Interviewer: The target is a TetR family transcriptional regulator from Actinomycetes, with this sequence: MREDTRTRIQEIALRLFTEQGYEATSLREIAEELGVTKAALYYHFKTKDDIVASLVEQRLTELDELLEWVRSRPRSPETRRELVERYADNIRATRHLGIARFLERNQTALRDHPTLIKIRERMMQLTSEISEPGAPPAERISHSLALFALHAGKWLMKEGELSEEEIHKASLEVAYRLLER

The starting minibinder is: SYFYFPIQNILDFINKILKELEEKLKEAEKSGDDEKIKKIKKEIKEVKEAKKVLEKLKKIAANQ

Backbone model:
């Protein structure tokens, strides 16, 4: 019951945040839409920021684990390739397409959100770990674009035109080529 | 969609590279190493061109 209510709050909040804006949505509106009291909602989440944190916490955890892993490895072409593969698997495993759309549409309102700041910091650190220290700027940019290519696959294909597996495979191929430059 | 968030991460990384190159340029100017100065200025120009392309992509993604 409480896990079901918590998940329902997250789903309603995500929809309202995406449709009418993060700033324009109140906890009271979420409770009303769900059919619960404000007190029942408050039991699960104290603020809108807490709801957002809960929606993206898995992403932050995945990035922290990936950073720990890459830092435990020698800086090498083999490590860069495996990093890209692990990152691609993380993106593919996510069921949070709606979360991605929410974040994209609310970037300005969420710029100072503590958990999203951490996610951006982790992304910057991960990008810095790909290249060898002192690598030429063009090589560092090419390697950073390998991570970007993994995100772009879904955007570049029409819905239903390619399977998830086909998009994953194509995106990895592009990423590998960017690592070779 | 998902596309926009990674573009900003790359732009932030590019700005980090530009900051590093600007510092290296200051050092090369102090030493008077003309070949290094030319190389660094060329690298800065190339990185700035890449930045312009990504800024345009960011605008396109934001309008979807």
């Amino acid at each position: 019951m409480r896990e079901d209510t918590r998940t329902r709050i997250q789903e309603i909040a995500l929809r309202l945040f995406t449709e009418q804006g993060y700033e324009a949505t109140s906890l009271r509106e979420i409770a009303e839409e769900l059919g619960v009291t404000k007190a029942a909602l408050y039991y699960h989440f104290k603020t809108k920021d807490d709801i957002v944190a809960s929606l993206v916490e898995q992403r932050l955890t995945e990035l922290d684990e990936l950073l720990e892993w890459v830092r435990s490895r020698p800086r090498s072409p083999e490590t860069r390739r495996e990093l890209v593969e692990r990152y691609a698997d993380n993106i593919r495993a996510t069921r949070h397409l709606g979360i991605a759309r929410f974040l994209e549409r609310n970037q300005t309102a969420l710029r100072d959100h503590p958990t999203l700041i951490k996610i951006r910091e982790r992304m910057m650190q991960l990008t810095s770990e790909i290249s060898e220290p002192g690598a030429p700027p063009a090589e560092r940019i090419s390697h950073s674009l390998a991570l970007f290519a993994l995100h772009a696959g879904k955007w570049l294909m029409k819905e239903g035109e390619l399977s998830e597996e086909e998009i994953h495979k194509a995106s990895l191929e592009v990423a590998y080529r960017l690592l070779e430059r | 969609s998902y596309f926009y968030f990674p573009i900003q991460n790359i732009l932030d990384f590019i700005n980090k590279i530009l900051k590093e190159l600007e510092e290296k340029l200051k050092e090369a100017e102090k030493s008077g190493d003309d070949e290094k100065i030319k190389k660094i200025k060329k690298e800065i120009k190339e990185v700035k061109e890449a930045k312009k392309v990504l800024e345009k992509l960011k605008k396109i993604a934001a309008n979807q």

Designer: All structures and binding effects here are computed rather than measured, so they may be mistaken.

Interviewer: I'm tempted to drop the binder mutation E20→F. Would I miss a better binder?

Designer: No, drop it; predicted binding declines. An acid in the binder's first helix becomes aromatic, but neither version docks convincingly, so contacts can't explain the decline.

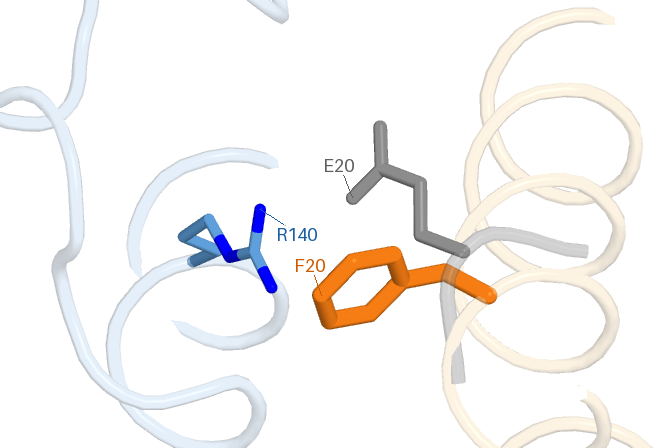
E20→F is shown near target R140, with the old side chain gray, the new one orange and target residues blue. Each close-up shows one of several predicted models, with close polar atoms joined by dashes; the text counts only contacts that most of the models share.

Interviewer: Does D12→Q improve binding, or is it a liability?

Designer: Neither; it's predicted to be neutral. Trading this first-helix acid for a longer, uncharged amide leaves the binder's placement uncertain. D12 stays.

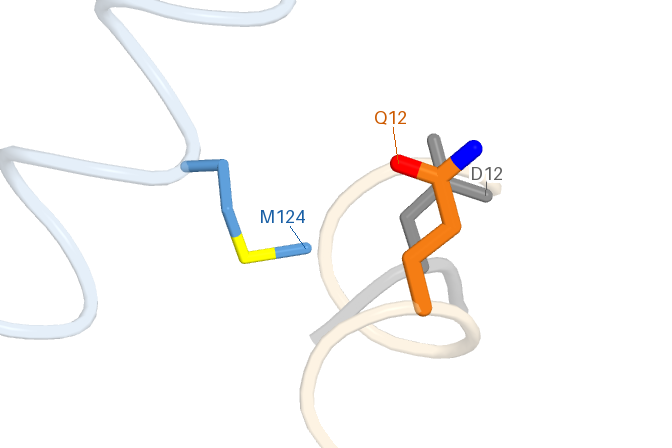
D12→Q is shown with target M124.

Interviewer: How would E43→I change engagement with the target?

Designer: It weakens the modelled engagement. A branched hydrophobic side chain replaces an acid in the binder's second helix, with no dependable contacts to interpret before or after.

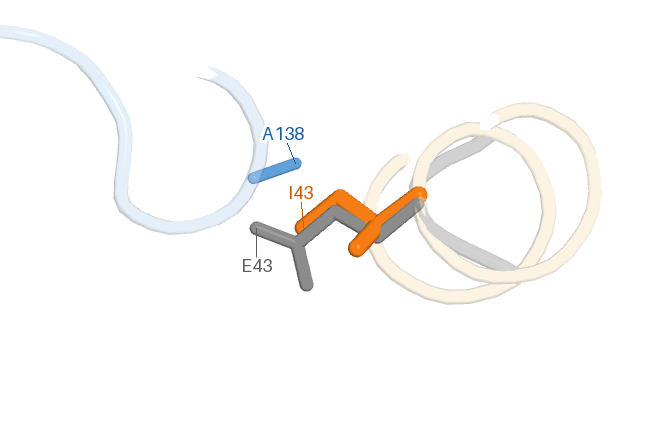
E43→I appears near target A138, with the old binder overlaid on the new pose.

Interviewer: Would F5→V be a gain or a loss?

Designer: Neither one, by prediction. Shrinking this first-helix ring to valine leaves the docking unresolved, so the starting design remains the baseline.

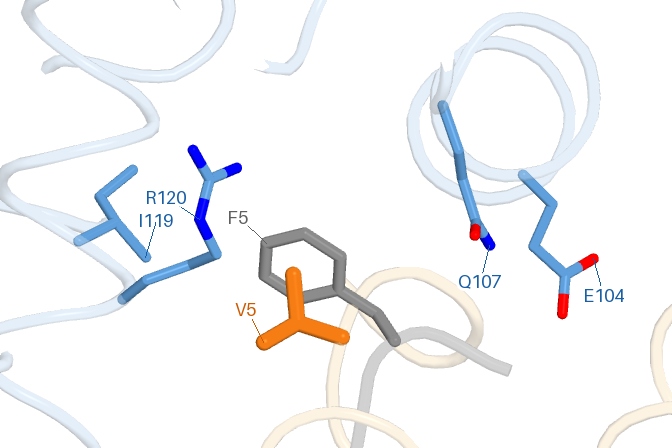
F5→V is shown with target E104, Q107, I119 and R120.

Interviewer: Does V47→R cost us anything?

Designer: Yes, some predicted binding is lost. A long, charged side chain may disturb packing around the binder's second helix, but that's a guess, since neither version is placed reliably.

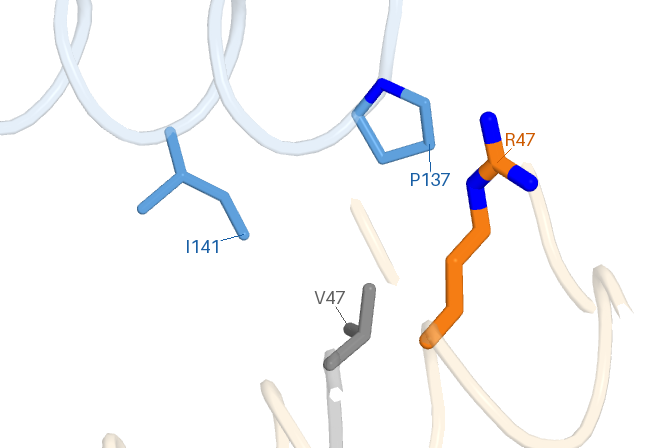
V47→R appears beside target P137 and I141.

Interviewer: Does E20→I leave binding unchanged?

Designer: No, computed binding goes down. Like phenylalanine, isoleucine removes a charge from the first helix without settling where the binder sits.

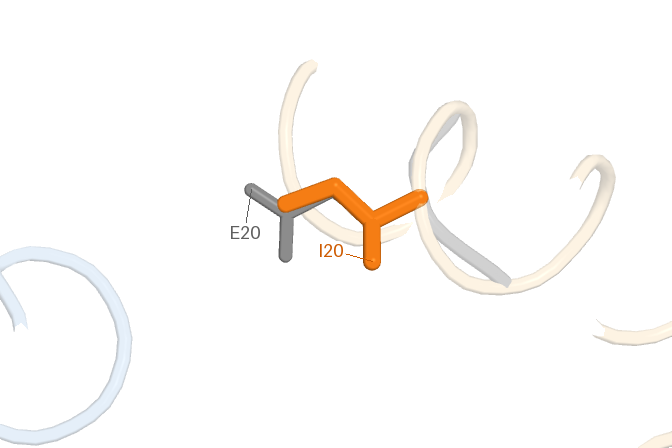
E20→I is shown with the old binder overlaid on the new pose and no target residue close enough to draw.

Interviewer: Would skipping E20→V mean missing a better binder?

Designer: No, binding is expected to decline, and the docking is still uncertain. Three hydrophobic replacements all fare worse, which suggests that binder position 20 prefers glutamate's charge or polarity.

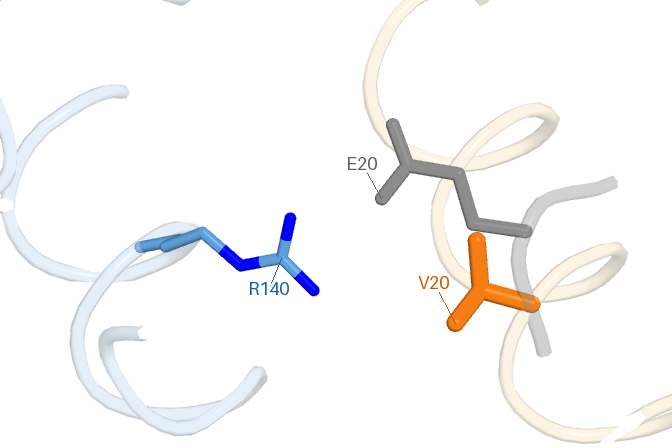
E20→V is shown with target R140.

Interviewer: Is I17→V an improvement or a liability?

Designer: Neither; predicted binding is about the same. It trims one carbon from a hydrophobic side chain in the first helix, and no trustworthy pose emerges. I17 stays.

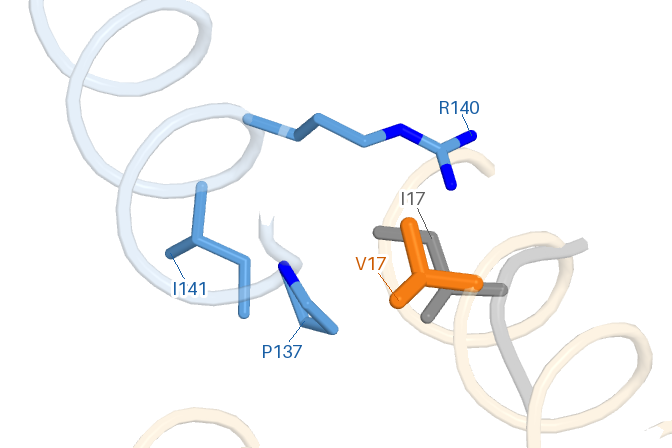
I17→V appears with target P137, R140 and I141.

Interviewer: What would L54→M do to engagement?

Designer: It strengthens predicted engagement. The binder now has a credible pose, with M54 in its second helix resting against target L145. Methionine is unbranched and more flexible than leucine, so it may adapt better to that hydrophobic surface, though I have no reliable leucine contacts to compare. This mutant becomes the baseline.

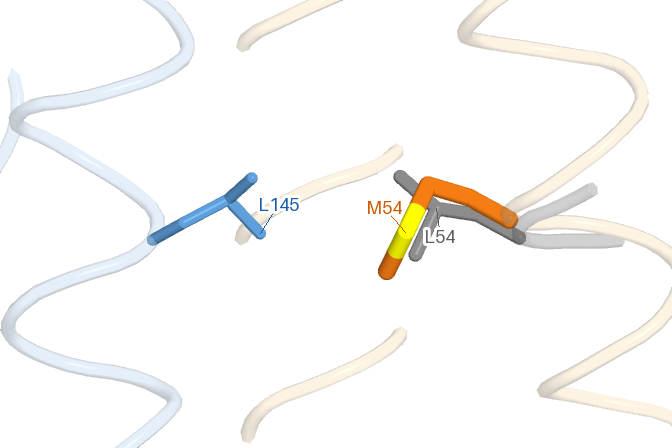
L54→M is shown beside target L145.

Interviewer: Is P6→R a gain or a loss for binding?

Designer: A predicted loss. Binder P6, early in the first helix, nestles against target F148 and H151; with arginine, the docking becomes uncertain again. A compact, rigid residue probably suits those rings better than a long, charged one.

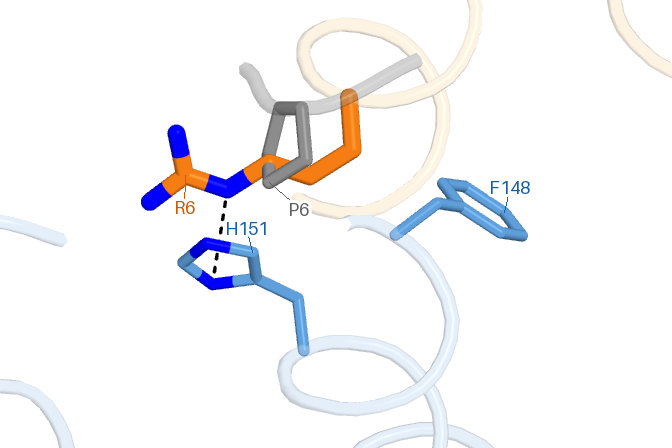
P6→R appears with target F148 and H151.

Interviewer: Is there any binding cost to F3→L?

Designer: No, it brings a large predicted gain. At the start of the binder's first helix, phenylalanine touches target F148, A152 and W155. Leucine keeps F148 and W155 and meets H151 instead of A152. The smaller side chain may fit among these aromatic rings more comfortably while remaining hydrophobic. L3 joins M54 in the baseline.

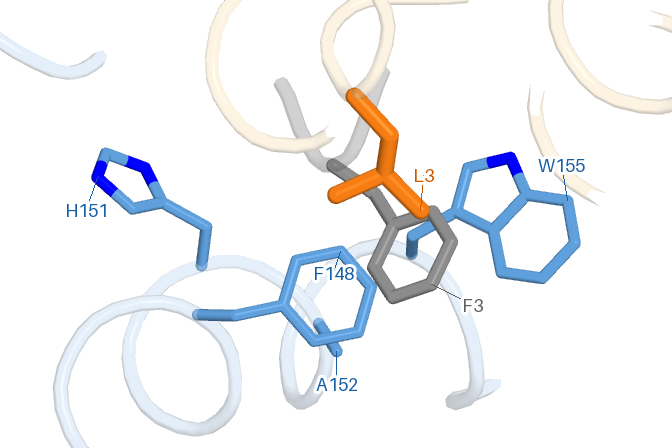
F3→L is shown among target F148, H151, A152 and W155.

Interviewer: Does binding stay the same with E43→L?

Designer: No, computed binding falls sharply. Binder E43 lies against target P137, and with leucine the complex has no dependable arrangement. Isoleucine also fares worse here, so this position may need a polar or charged side chain.

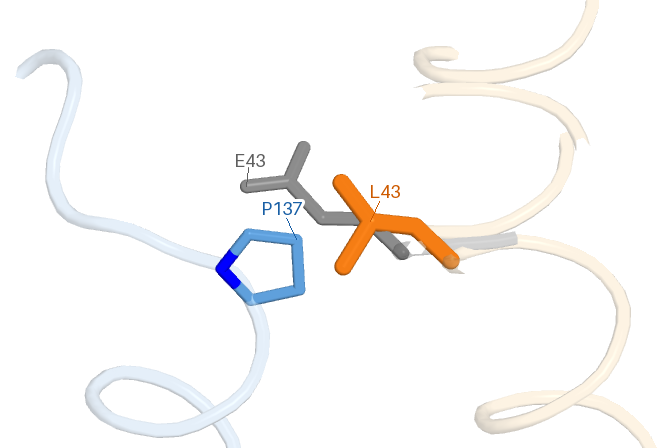
E43→L is shown beside target P137.

Interviewer: I'm inclined to leave P6→E off the panel. Would I be overlooking a better binder?

Designer: No, leave it off; predicted binding declines. Glutamate retains proline's contacts with target F148 and H151 and adds a hydrogen bond to H151, but binder N9 loses its hydrogen bond to target T127. Together with the arginine result, this suggests that proline helps position the first helix, a role a new hydrogen bond doesn't replace.

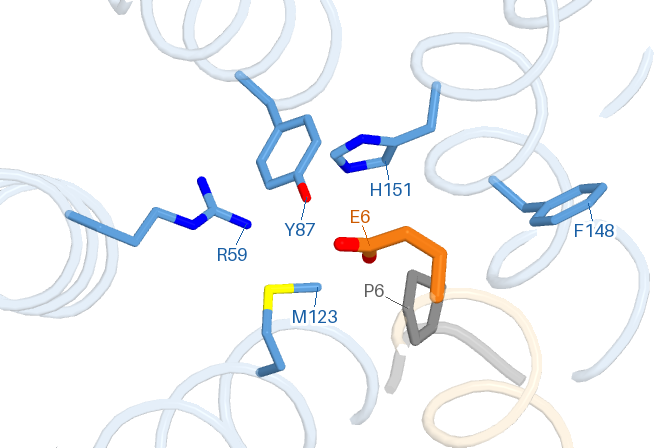
P6→E appears with target R59, Y87, M123, F148 and H151.

Interviewer: Does L21→Q help binding, or is it a liability?

Designer: It improves modelled binding. Both side chains touch target P137 from the binder's first helix, so the contacts don't explain the gain. Perhaps glutamine's amide tolerates partial exposure to water while its carbons preserve the packing. Q21 is carried forward.

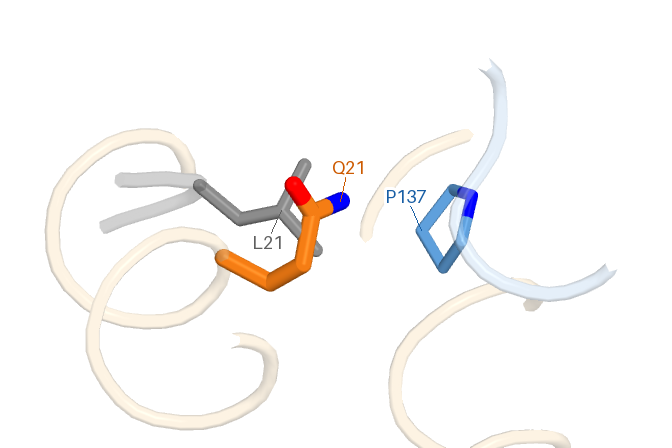
L21→Q is shown beside target P137.

Interviewer: How would I10→Q affect the binder's engagement?

Designer: It's predicted to strengthen it. Isoleucine in the first helix contacts target S144, L145 and F148. Glutamine gives up F148, stays against the other two and forms a hydrogen bond to S144. Giving that serine a polar partner plausibly helps.

The second helix's contacts change too: binder M54 switches from target L145 to F148, and binder V47 loses target P137. The hydrogen bond may therefore be only part of the explanation. Q10 enters the baseline.

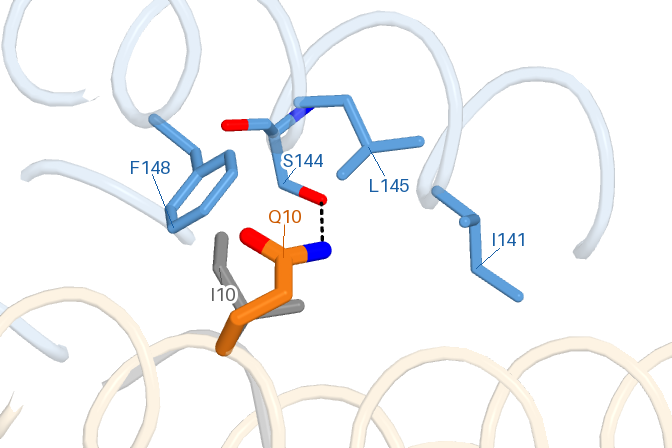
I10→Q appears with target I141, S144, L145 and F148.

Interviewer: On this baseline, would E43→L be a gain or a loss?

Designer: A large predicted loss. Leucine touches target P137 just as glutamate does, but binder I14 and A50 both lose target I141, and binder L57 loses target W155. I infer that glutamate helps keep the helices seated in a way the hydrophobic replacements don't. Preserving a local contact doesn't guarantee preserving the rest of the interface.

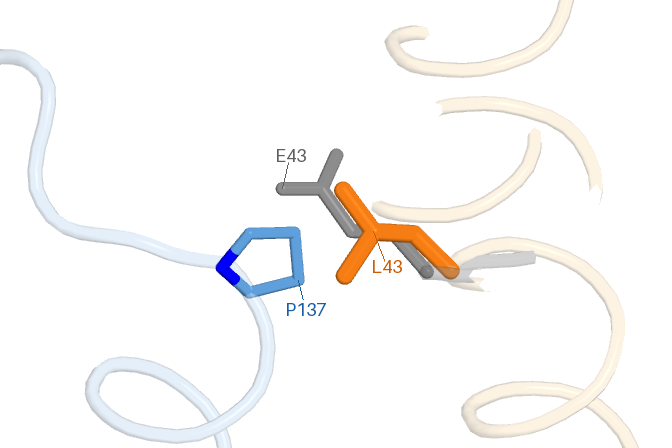
E43→L is shown with target P137.

Interviewer: Does Y2→L cost us any binding?

Designer: No cost; predicted binding holds. In the binder's opening loop, tyrosine hydrogen-bonds to target R101 and leans on K154. Leucine instead lies against target A100 and R101, while binder Y4 loses its contact with target E104. The new packing may offset those losses, but without a clear gain, Y2 stays.

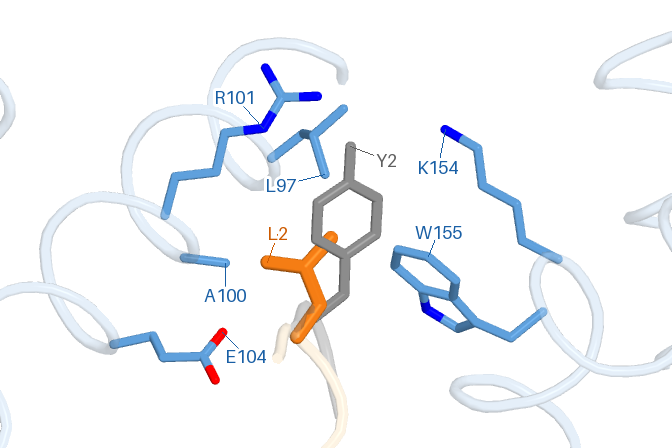
Y2→L appears with target L97, A100, R101, E104, K154 and W155.

Interviewer: Which design comes out best overall?

Designer: The one carrying F3→L + I10→Q + L21→Q + L54→M. It is predicted to bind far better than the start, with a confidently modelled interface. Its sequence is: SYLYFPIQNQLDFINKILKEQEEKLKEAEKSGDDEKIKKIKKEIKEVKEAKKVMEKLKKIAANQ

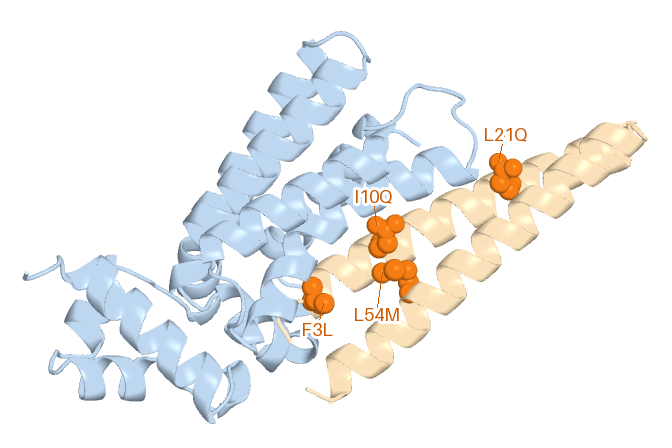
The whole final complex shows the target in pale blue and the binder in pale orange, with side chains that differ from the start as orange spheres.

Interviewer: So what does this target want from a binder?

Designer: The predictions favor hydrophobic, nonaromatic side chains against the rings of target F148, H151 and W155. Binder L3, P6, I7, M54, L57 and I60 cover that patch, with leucine much preferred to phenylalanine at position 3 and methionine preferred to leucine at 54. Target I141 forms another hydrophobic center, met by binder I14, I17, V47 and A50, while binder F13 spans the surface from target M124 to R140 and S144.

They also favor well-placed polar residues, especially binder Q10 hydrogen-bonding to target S144 and binder Q21 beside target P137. Binder Y4, N9 and K16 hydrogen-bond to target Q107, T127 and S128, respectively, though no mutant tests them directly. Binder E20 forms a salt bridge with target R140 in the final model, which may explain the preference for an acid there.

Binder positions 2, 5, 12 and 17 each tolerate the one substitution tried, although only position 2 is judged with a reliable pose. The predictions argue against hydrophobic replacements for binder E20 or E43, charged replacements for P6, and arginine in place of V47.